Designing an antibody Fv against an HTH hxlR-type domain-containing protein

The target is a bacterial HTH hxlR-type domain-containing protein: MSTRSAKAGPNPYKDGINAAIDLFHRRWTMRILWELRSGPVNFRALQTACAEVSSSVLNVRLAELREARLVEHASGEGYSLTRWGQELLAAMEPLVLWAGRWQKSQRKP

The starting Fv, with each chain numbered sequentially: VH: QVQLQQWGAGLLKPSETLSLTCAVYGGSLRGYGWSWIRQPPGKGLEWIGEILNLLITNYNPSLKSRVTMSVDTSKNQFSLKVSSVTAADTAVYFCARYDLRILALDVWGKGTTVTVSS VL: QSVLTQPPSASGTPGQRVSISCSGSSSDFAYSYVWWYQQLPGTAPKLLIFLNDQRPSGVPDRFSGSKSGTSASLAISGLRSEDEADYYCAAAMPRLNVIVFGTGTKVTVL

The predicted pose of the binder on its target:
Amino acid sequence: MSTRSAKAGPNPYKDGINAAIDLFHRRWTMRILWELRSGPVNFRALQTACAEVSSSVLNVRLAELREARLVEHASGEGYSLTRWGQELLAAMEPLVLWAGRWQKSQRKP
Amino acid sequence: QVQLQQWGAGLLKPSETLSLTCAVYGGSLRGYGWSWIRQPPGKGLEWIGEILNLLITNYNPSLKSRVTMSVDTSKNQFSLKVSSVTAADTAVYFCARYDLRILALDVWGKGTTVTVSS
Amino acid sequence: QSVLTQPPSASGTPGQRVSISCSGSSSDFAYSYVWWYQQLPGTAPKLLIFLNDQRPSGVPDRFSGSKSGTSASLAISGLRSEDEADYYCAAAMPRLNVIVFGTGTKVTVL
């Protein structure tokens, strides 16, 4: 039985979800977003909140998040969520809850 | 079909605290944003603040020091308090839902007229 | 400080096309979706357009929207007397974490 073939061309929904996956699968990305939920946090405070992540790793993650316009930096205030970052946290909550329940159900005694 | 019903005291004296409540029928508070907006007589719309997904609160910076929003999940309601009111707080106040799927305030309450005596 | 500027008024005769601009004072608006409201006297605003150019169910296709950079527009084709109302653009500003309404436009049908 032949598989159905789709016409070539960009799918804007596919591109969006792929870009999100590329960000979220990296360690610390979601943790950083979570730690910024209550307002600006400076680099050192973020480092501490993220289990003393290395400066090199934290810098890369923050650069990726700023490039995606999910995080911004304001001189004198530190890093904070943009509205897009805030909406992302809100949109992710059902997935986070589902993933926790799913993972718990997969554990062996 | 989601509907918003709002109420609260409509006549206040200066320095009192404005308190309004919005009840949500036909839907959950979780998964949405919940805003208050006001409109002084003959003027435009001014956003007051919101609670996003029961998680993040944002306020209009011009009002932030006087505004508190809260949620009662057991009653499916959210509320607004504005302290130390003056005549400048006289307006029609609306509650509204922010839908993350369309990125807009899509469902509005009918409005509550609040008058602060001079 | 973000302001969405609209003309204070616009007018047309029945059957004409009326356009209402919405201009952002800040580059923050370039990274937002715009949405639009119709407000009849004494009523709550009604959503006309979301995501720049999408119509909610029940809104006639003679209402259309567009956005490019910090400039957005609402167009009303086939103008009818019932379109006489106030119109507001709105957006959530990503860096400021606020929702901003436009200054408003009164549409008059001549």

Every structure here, and every gain, loss or tie in binding, is computed rather than measured.

What happens when VH R30Q, VH N53K and VL N97T enter the starting design, the first baseline?

Prediction: Predicted binding is far weaker, and the baseline stays. Originally, VH R30 forms a salt bridge and VH N53 a hydrogen bond with target E93, while VL N97 bonds to the backbone of target L81 and R83. The variant cannot be placed reliably, so losing these bonds is only a plausible cause.

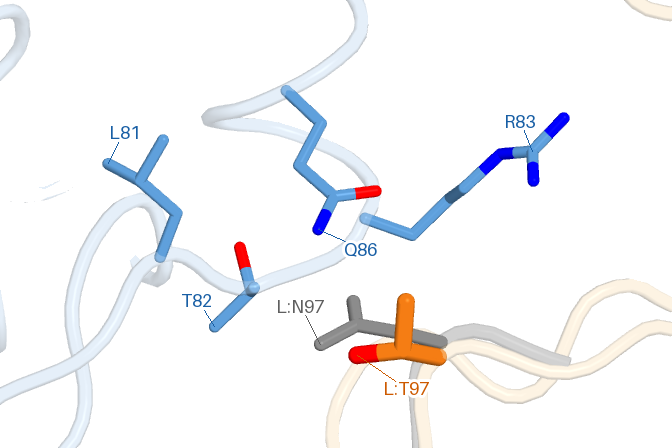
VL N97T overlaid on the baseline pose near target L81 and R83, with the old side chain gray, the new one orange and target residues blue. Throughout, dashed lines are the polar contacts of just the one model drawn; the text follows the consensus of the predictions, so the two can differ.

How does a design with VH N53V, VH Y98W and VL N97Y fare?

Prediction: It is far inferior by the score. Its binding mode is uncertain, but valine cannot reproduce the side-chain hydrogen bond from VH N53 to target E93, and tryptophan lacks the hydroxyl of VH Y98, which bonds to target E87. VL Y97 may also crowd the target backbone.

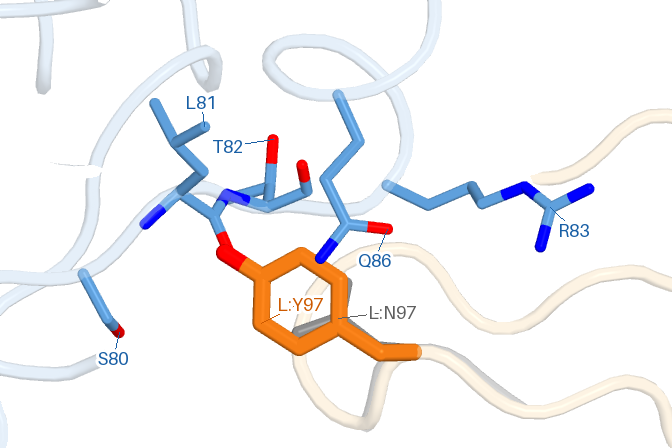
VL N97Y overlaid on the baseline pose near target L81, T82 and R83.

What follows from VH I56Q, VH N58R and VL Y31L?

Prediction: This design is expected to be a much weaker binder. In the baseline, VH I56 rests against target Q86, VH N58 hydrogen-bonds to it, and VL Y31 engages target R69 and W84. No dependable model of the new complex emerges, though disturbing both patches could explain the loss.

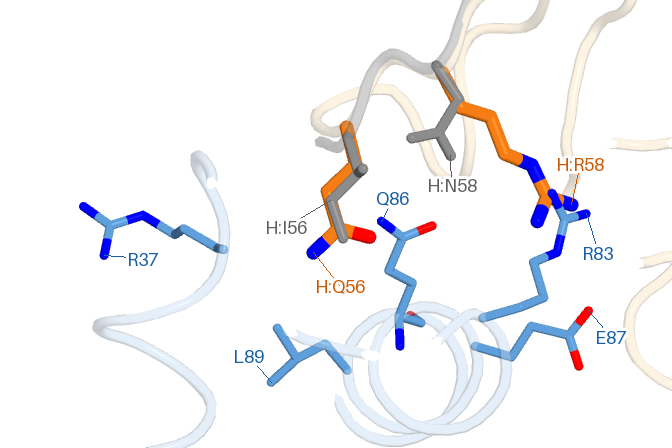
VH I56Q and N58R overlaid on the baseline pose around target Q86.

How do VH L55Q, VL P94S and VL N97L affect binding?

Prediction: Predicted binding is stronger, and all three enter the baseline. VL S94 keeps proline's backbone bond with target R83 and adds hydrogen bonds to target T82 and the backbone of R83 and W84. VL L97 trades asparagine's bonds for packing against target T82 and R83. VH Q55 gives up leucine's contacts with target W34 and L89. The small, polar serine may outweigh that loss, but its contribution is not isolated.

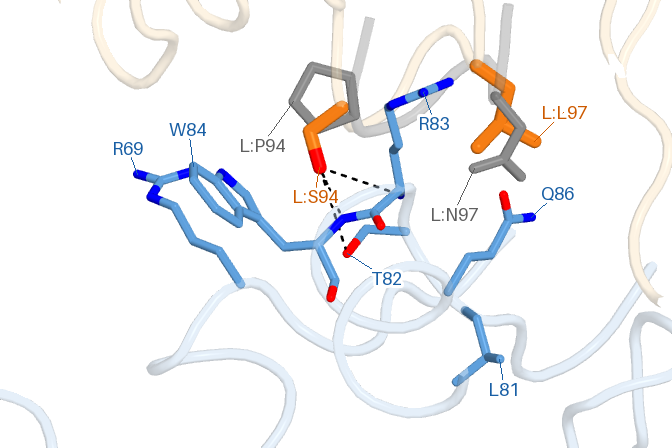
VL P94S and N97L beside target T82, R83 and W84.

What does VL R95N do on its own?

Prediction: Predicted binding is essentially unchanged, so arginine stays. VL R95 lies against target E72 but also near the like-charged target R69. Asparagine hydrogen-bonds to that glutamate and carries no charge, so relief from repulsion may offset lost attraction.

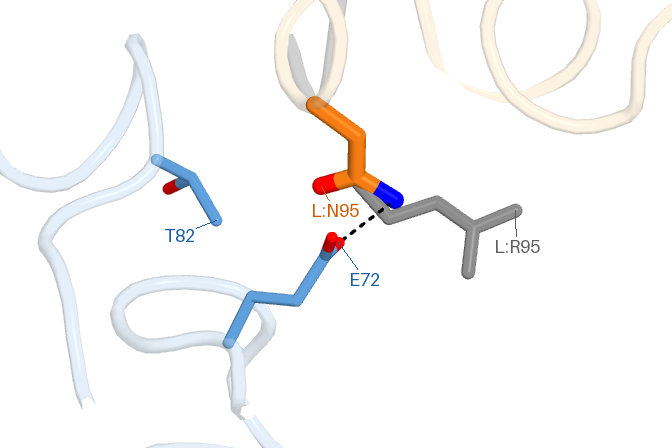
VL R95N with target E72 and T82.

What is the effect of VH L103S?

Prediction: The design is superior by the score and becomes the baseline. Leucine in this CDR-H3 position leans on target W84, whereas serine only grazes target W84 and E87. The contacts do not explain the gain, although a smaller side chain might let neighboring loops settle better.

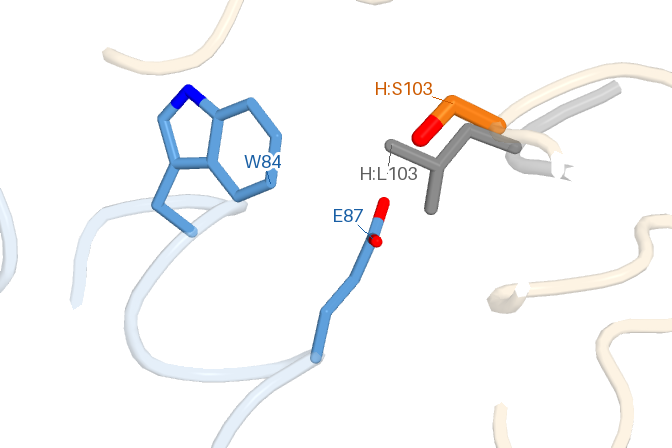
VH L103S with target W84 and E87.

How does VH R30L compare with the baseline?

Prediction: It is expected to be a weaker binder. This CDR-H1 arginine forms a salt bridge with target E93, while leucine finds no lasting partner. As the only replacement, it suggests that the charge pair matters.

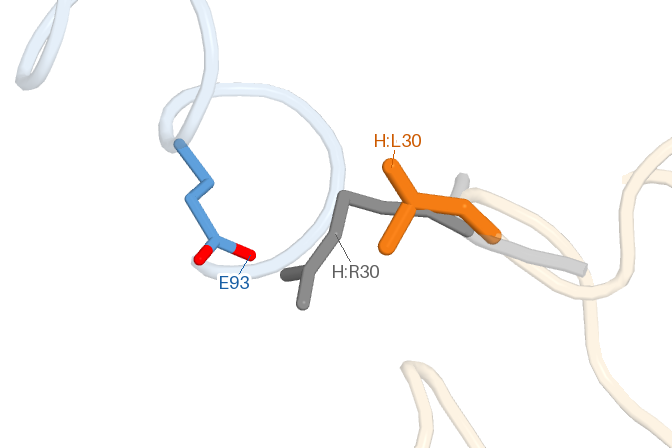
VH R30L with target E93.

What comes of VH Q55H?

Prediction: The two designs are about level by the score, and glutamine stays. In the current baseline, VH Q55 hydrogen-bonds to target E93. Histidine makes no persistent contact, and VH L52 loses its packing against target E87, so these particular interactions appear to matter little.

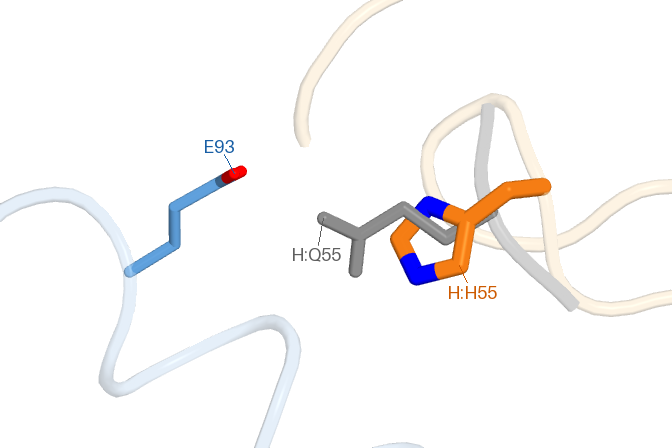
VH Q55H with target E93.

What happens with VH L52Y?

Prediction: Predicted binding is weaker. Leucine in this CDR-H2 position fits against target Q86 and E87, while tyrosine meets target E87 and A90 instead. The larger ring may suit this stretch of helix less well, giving up the fit against the glutamine.

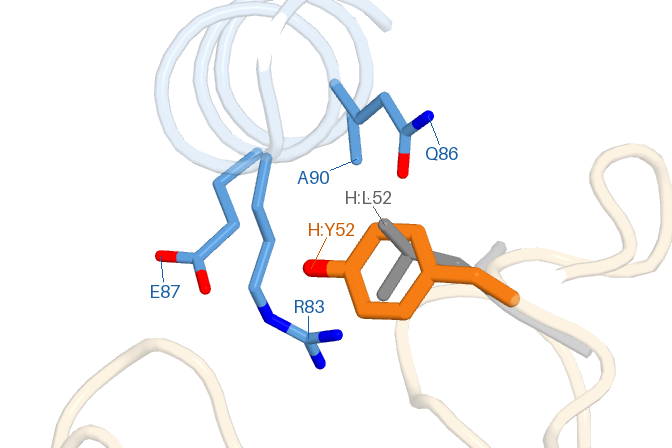
VH L52Y with target Q86, E87 and A90.

How do VH Q55M, VH I56K and VL Y31W perform together?

Prediction: The combination is inferior by the score. VH M55 loses the hydrogen bond to target E93 and merely brushes target L89, while VH K56 still lies against target Q86. VL W31 keeps tyrosine's packing against target R69 but not its hydrogen bond. Lost polar contacts may contribute, though no single replacement can be blamed.

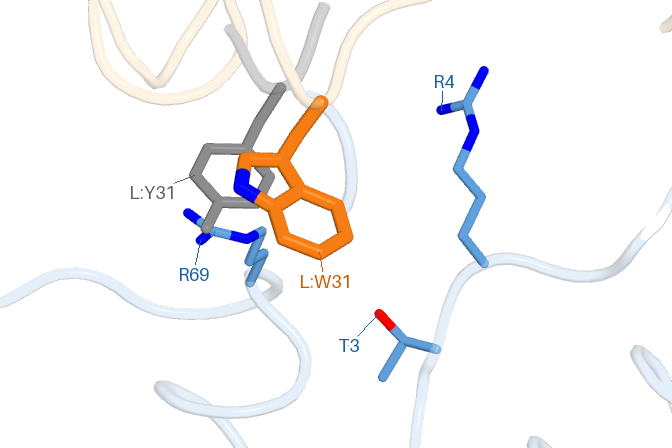
VL Y31W with target T3, R4 and R69.

What results from VH N53M, VL Y31E and VL I99Y?

Prediction: Predicted binding is much weaker. VH M53 touches target L89 and A90 but drops the bond to target E93. VL E31 exchanges tyrosine's packing and hydrogen bond for a salt bridge with target R69, and VL Y99, like isoleucine, hardly reaches target R83. Elsewhere, VH Y98 and S103 gain hydrogen bonds, but packing around target R83 and E87 thins. The new polar contacts apparently cannot repay the losses.

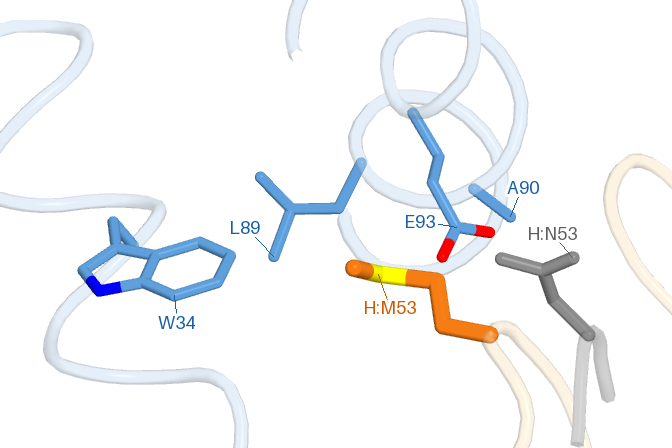
VH N53M with target L89, A90 and E93.

Where do VH I56S, VL S32E and VL L96Q leave the design?

Prediction: It is expected to be a stronger binder, and all three are carried forward. VH S56 preserves the contact with target Q86. VL E32 hydrogen-bonds to target W84, where serine had no stable partner, and VL position 96 stays free of lasting contacts. In addition, VL D28 gains a salt bridge with target R69, VH Y98 bonds to target R83, and VL S94 settles against target W84. The benefit may therefore be partly indirect.

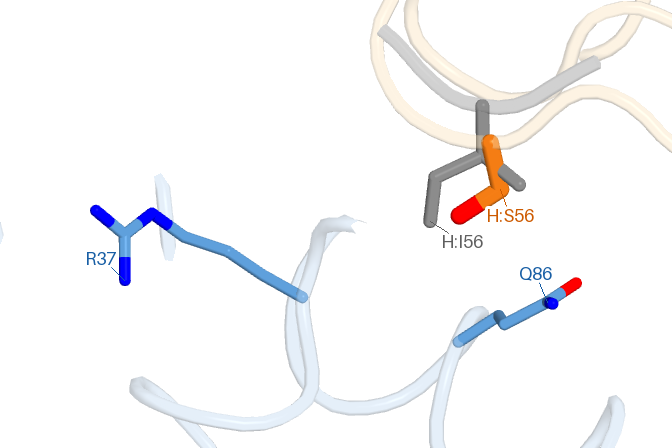
VH I56S with target R37 and Q86.

What do VH E50L, VH L100F and VL S94I bring?

Prediction: By the score, this design is far inferior. Leucine cannot keep the salt bridge from VH E50 to target R83, and isoleucine lacks the hydroxyl that VL S94 offers target residues T82 to W84. Phenylalanine adds bulk where VH L100 meets target E87 and A90. Without a trustworthy pose, these remain possible causes.

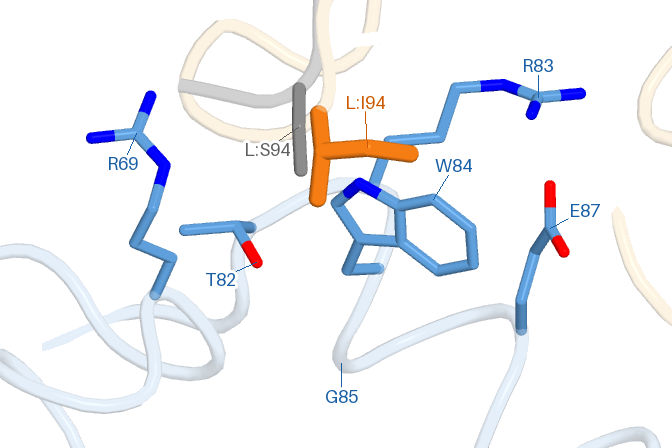
VL S94I overlaid on the baseline pose near target T82, R83 and W84.

How does VH Y98L fare alone?

Prediction: Weaker binding is predicted. This CDR-H3 tyrosine both hydrogen-bonds to and lies against target R83 and E87, whereas leucine scarcely reaches the arginine. Neighbors find some new contacts, but VH L52 and L100 lose packing against target E87. The ring and hydroxyl seem to organize this patch.

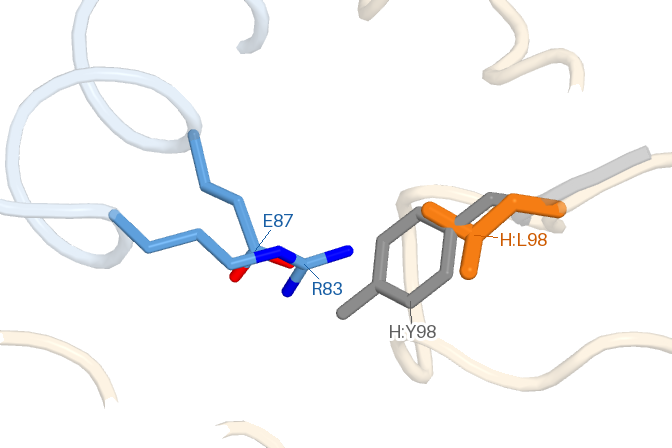
VH Y98L with target R83 and E87.

What is the outcome of VH S103W, VL Y31D and VL Y33P?

Prediction: The design is expected to be a far weaker binder. It removes the rings that VL Y31 and Y33 lay against target R69 and W84, respectively, and puts a bulky side chain at VH position 103, where serine outscores leucine. Lost packing and crowding are plausible, but the new complex cannot be modelled with confidence.

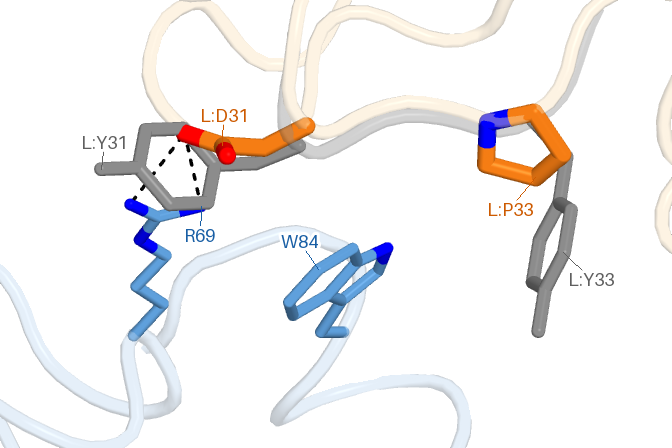
VL Y31D and Y33P with target R69 and W84.

How does binding respond to VH E50Y, N53Y and N58S?

Prediction: Predicted binding is far weaker. In the baseline, these CDR-H2 residues make polar contacts with target R83, E93 and Q86, respectively. The variant's placement is unresolved, but the tyrosines may be too large, the serine too short, and the lost negative charge costly.

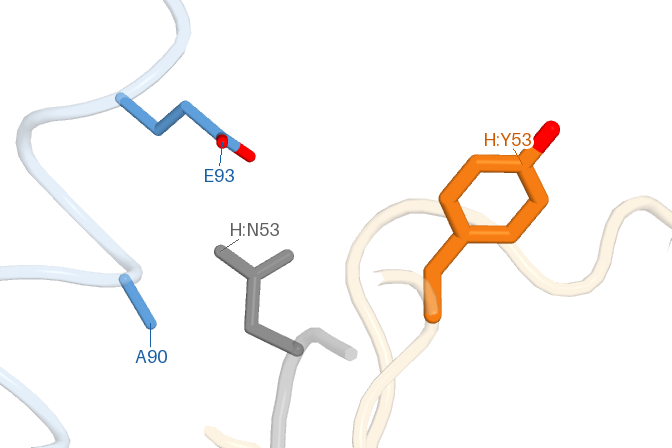
VH N53Y overlaid on the baseline pose near target A90 and E93.

The best design carries VH L55Q, I56S and L103S with VL S32E, P94S, L96Q and N97L. Its interface is modelled with confidence, and it is expected to be a far stronger binder than the start.

Its sequence is: VH: QVQLQQWGAGLLKPSETLSLTCAVYGGSLRGYGWSWIRQPPGKGLEWIGEILNLQSTNYNPSLKSRVTMSVDTSKNQFSLKVSSVTAADTAVYFCARYDLRISALDVWGKGTTVTVSS VL: QSVLTQPPSASGTPGQRVSISCSGSSSDFAYEYVWWYQQLPGTAPKLLIFLNDQRPSGVPDRFSGSKSGTSASLAISGLRSEDEADYYCAAAMSRQLVIVFGTGTKVTVL

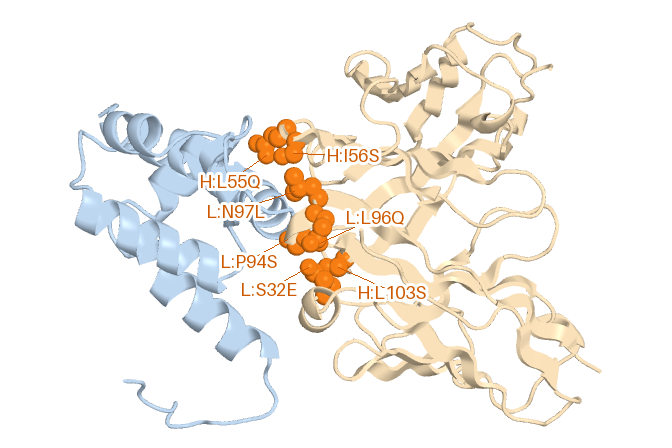
The final complex, with the target pale blue, the binder pale orange and side chains that differ from the start as orange spheres.

The predictions favor a binder that grips the target's helical stretch from R83 to E93 with complementary charges and hydrogen bonds. Single replacements give the clearest evidence: positive VH R30 opposite target E93, aromatic and hydrogen-bonding VH Y98 at target R83 and E87, aliphatic VH L52 at target Q86, and small VH S103 near target W84.

Combined replacements lend less direct support to acidic VH E50 at target R83 and to the amides of VH N53 and N58 at target E93 and Q86. They also point to small, polar VL S94 and hydrophobic VL L97 beside target T82 and R83, and to tyrosines and acidic residues in CDR-L1 around target R69 and W84. Histidine at VH position 55 and asparagine at VL position 95 appear tolerated. The predictions argue against enlarging VH position 52 or 103, stripping away the interface tyrosines, or trading established salt bridges for hydrophobic side chains.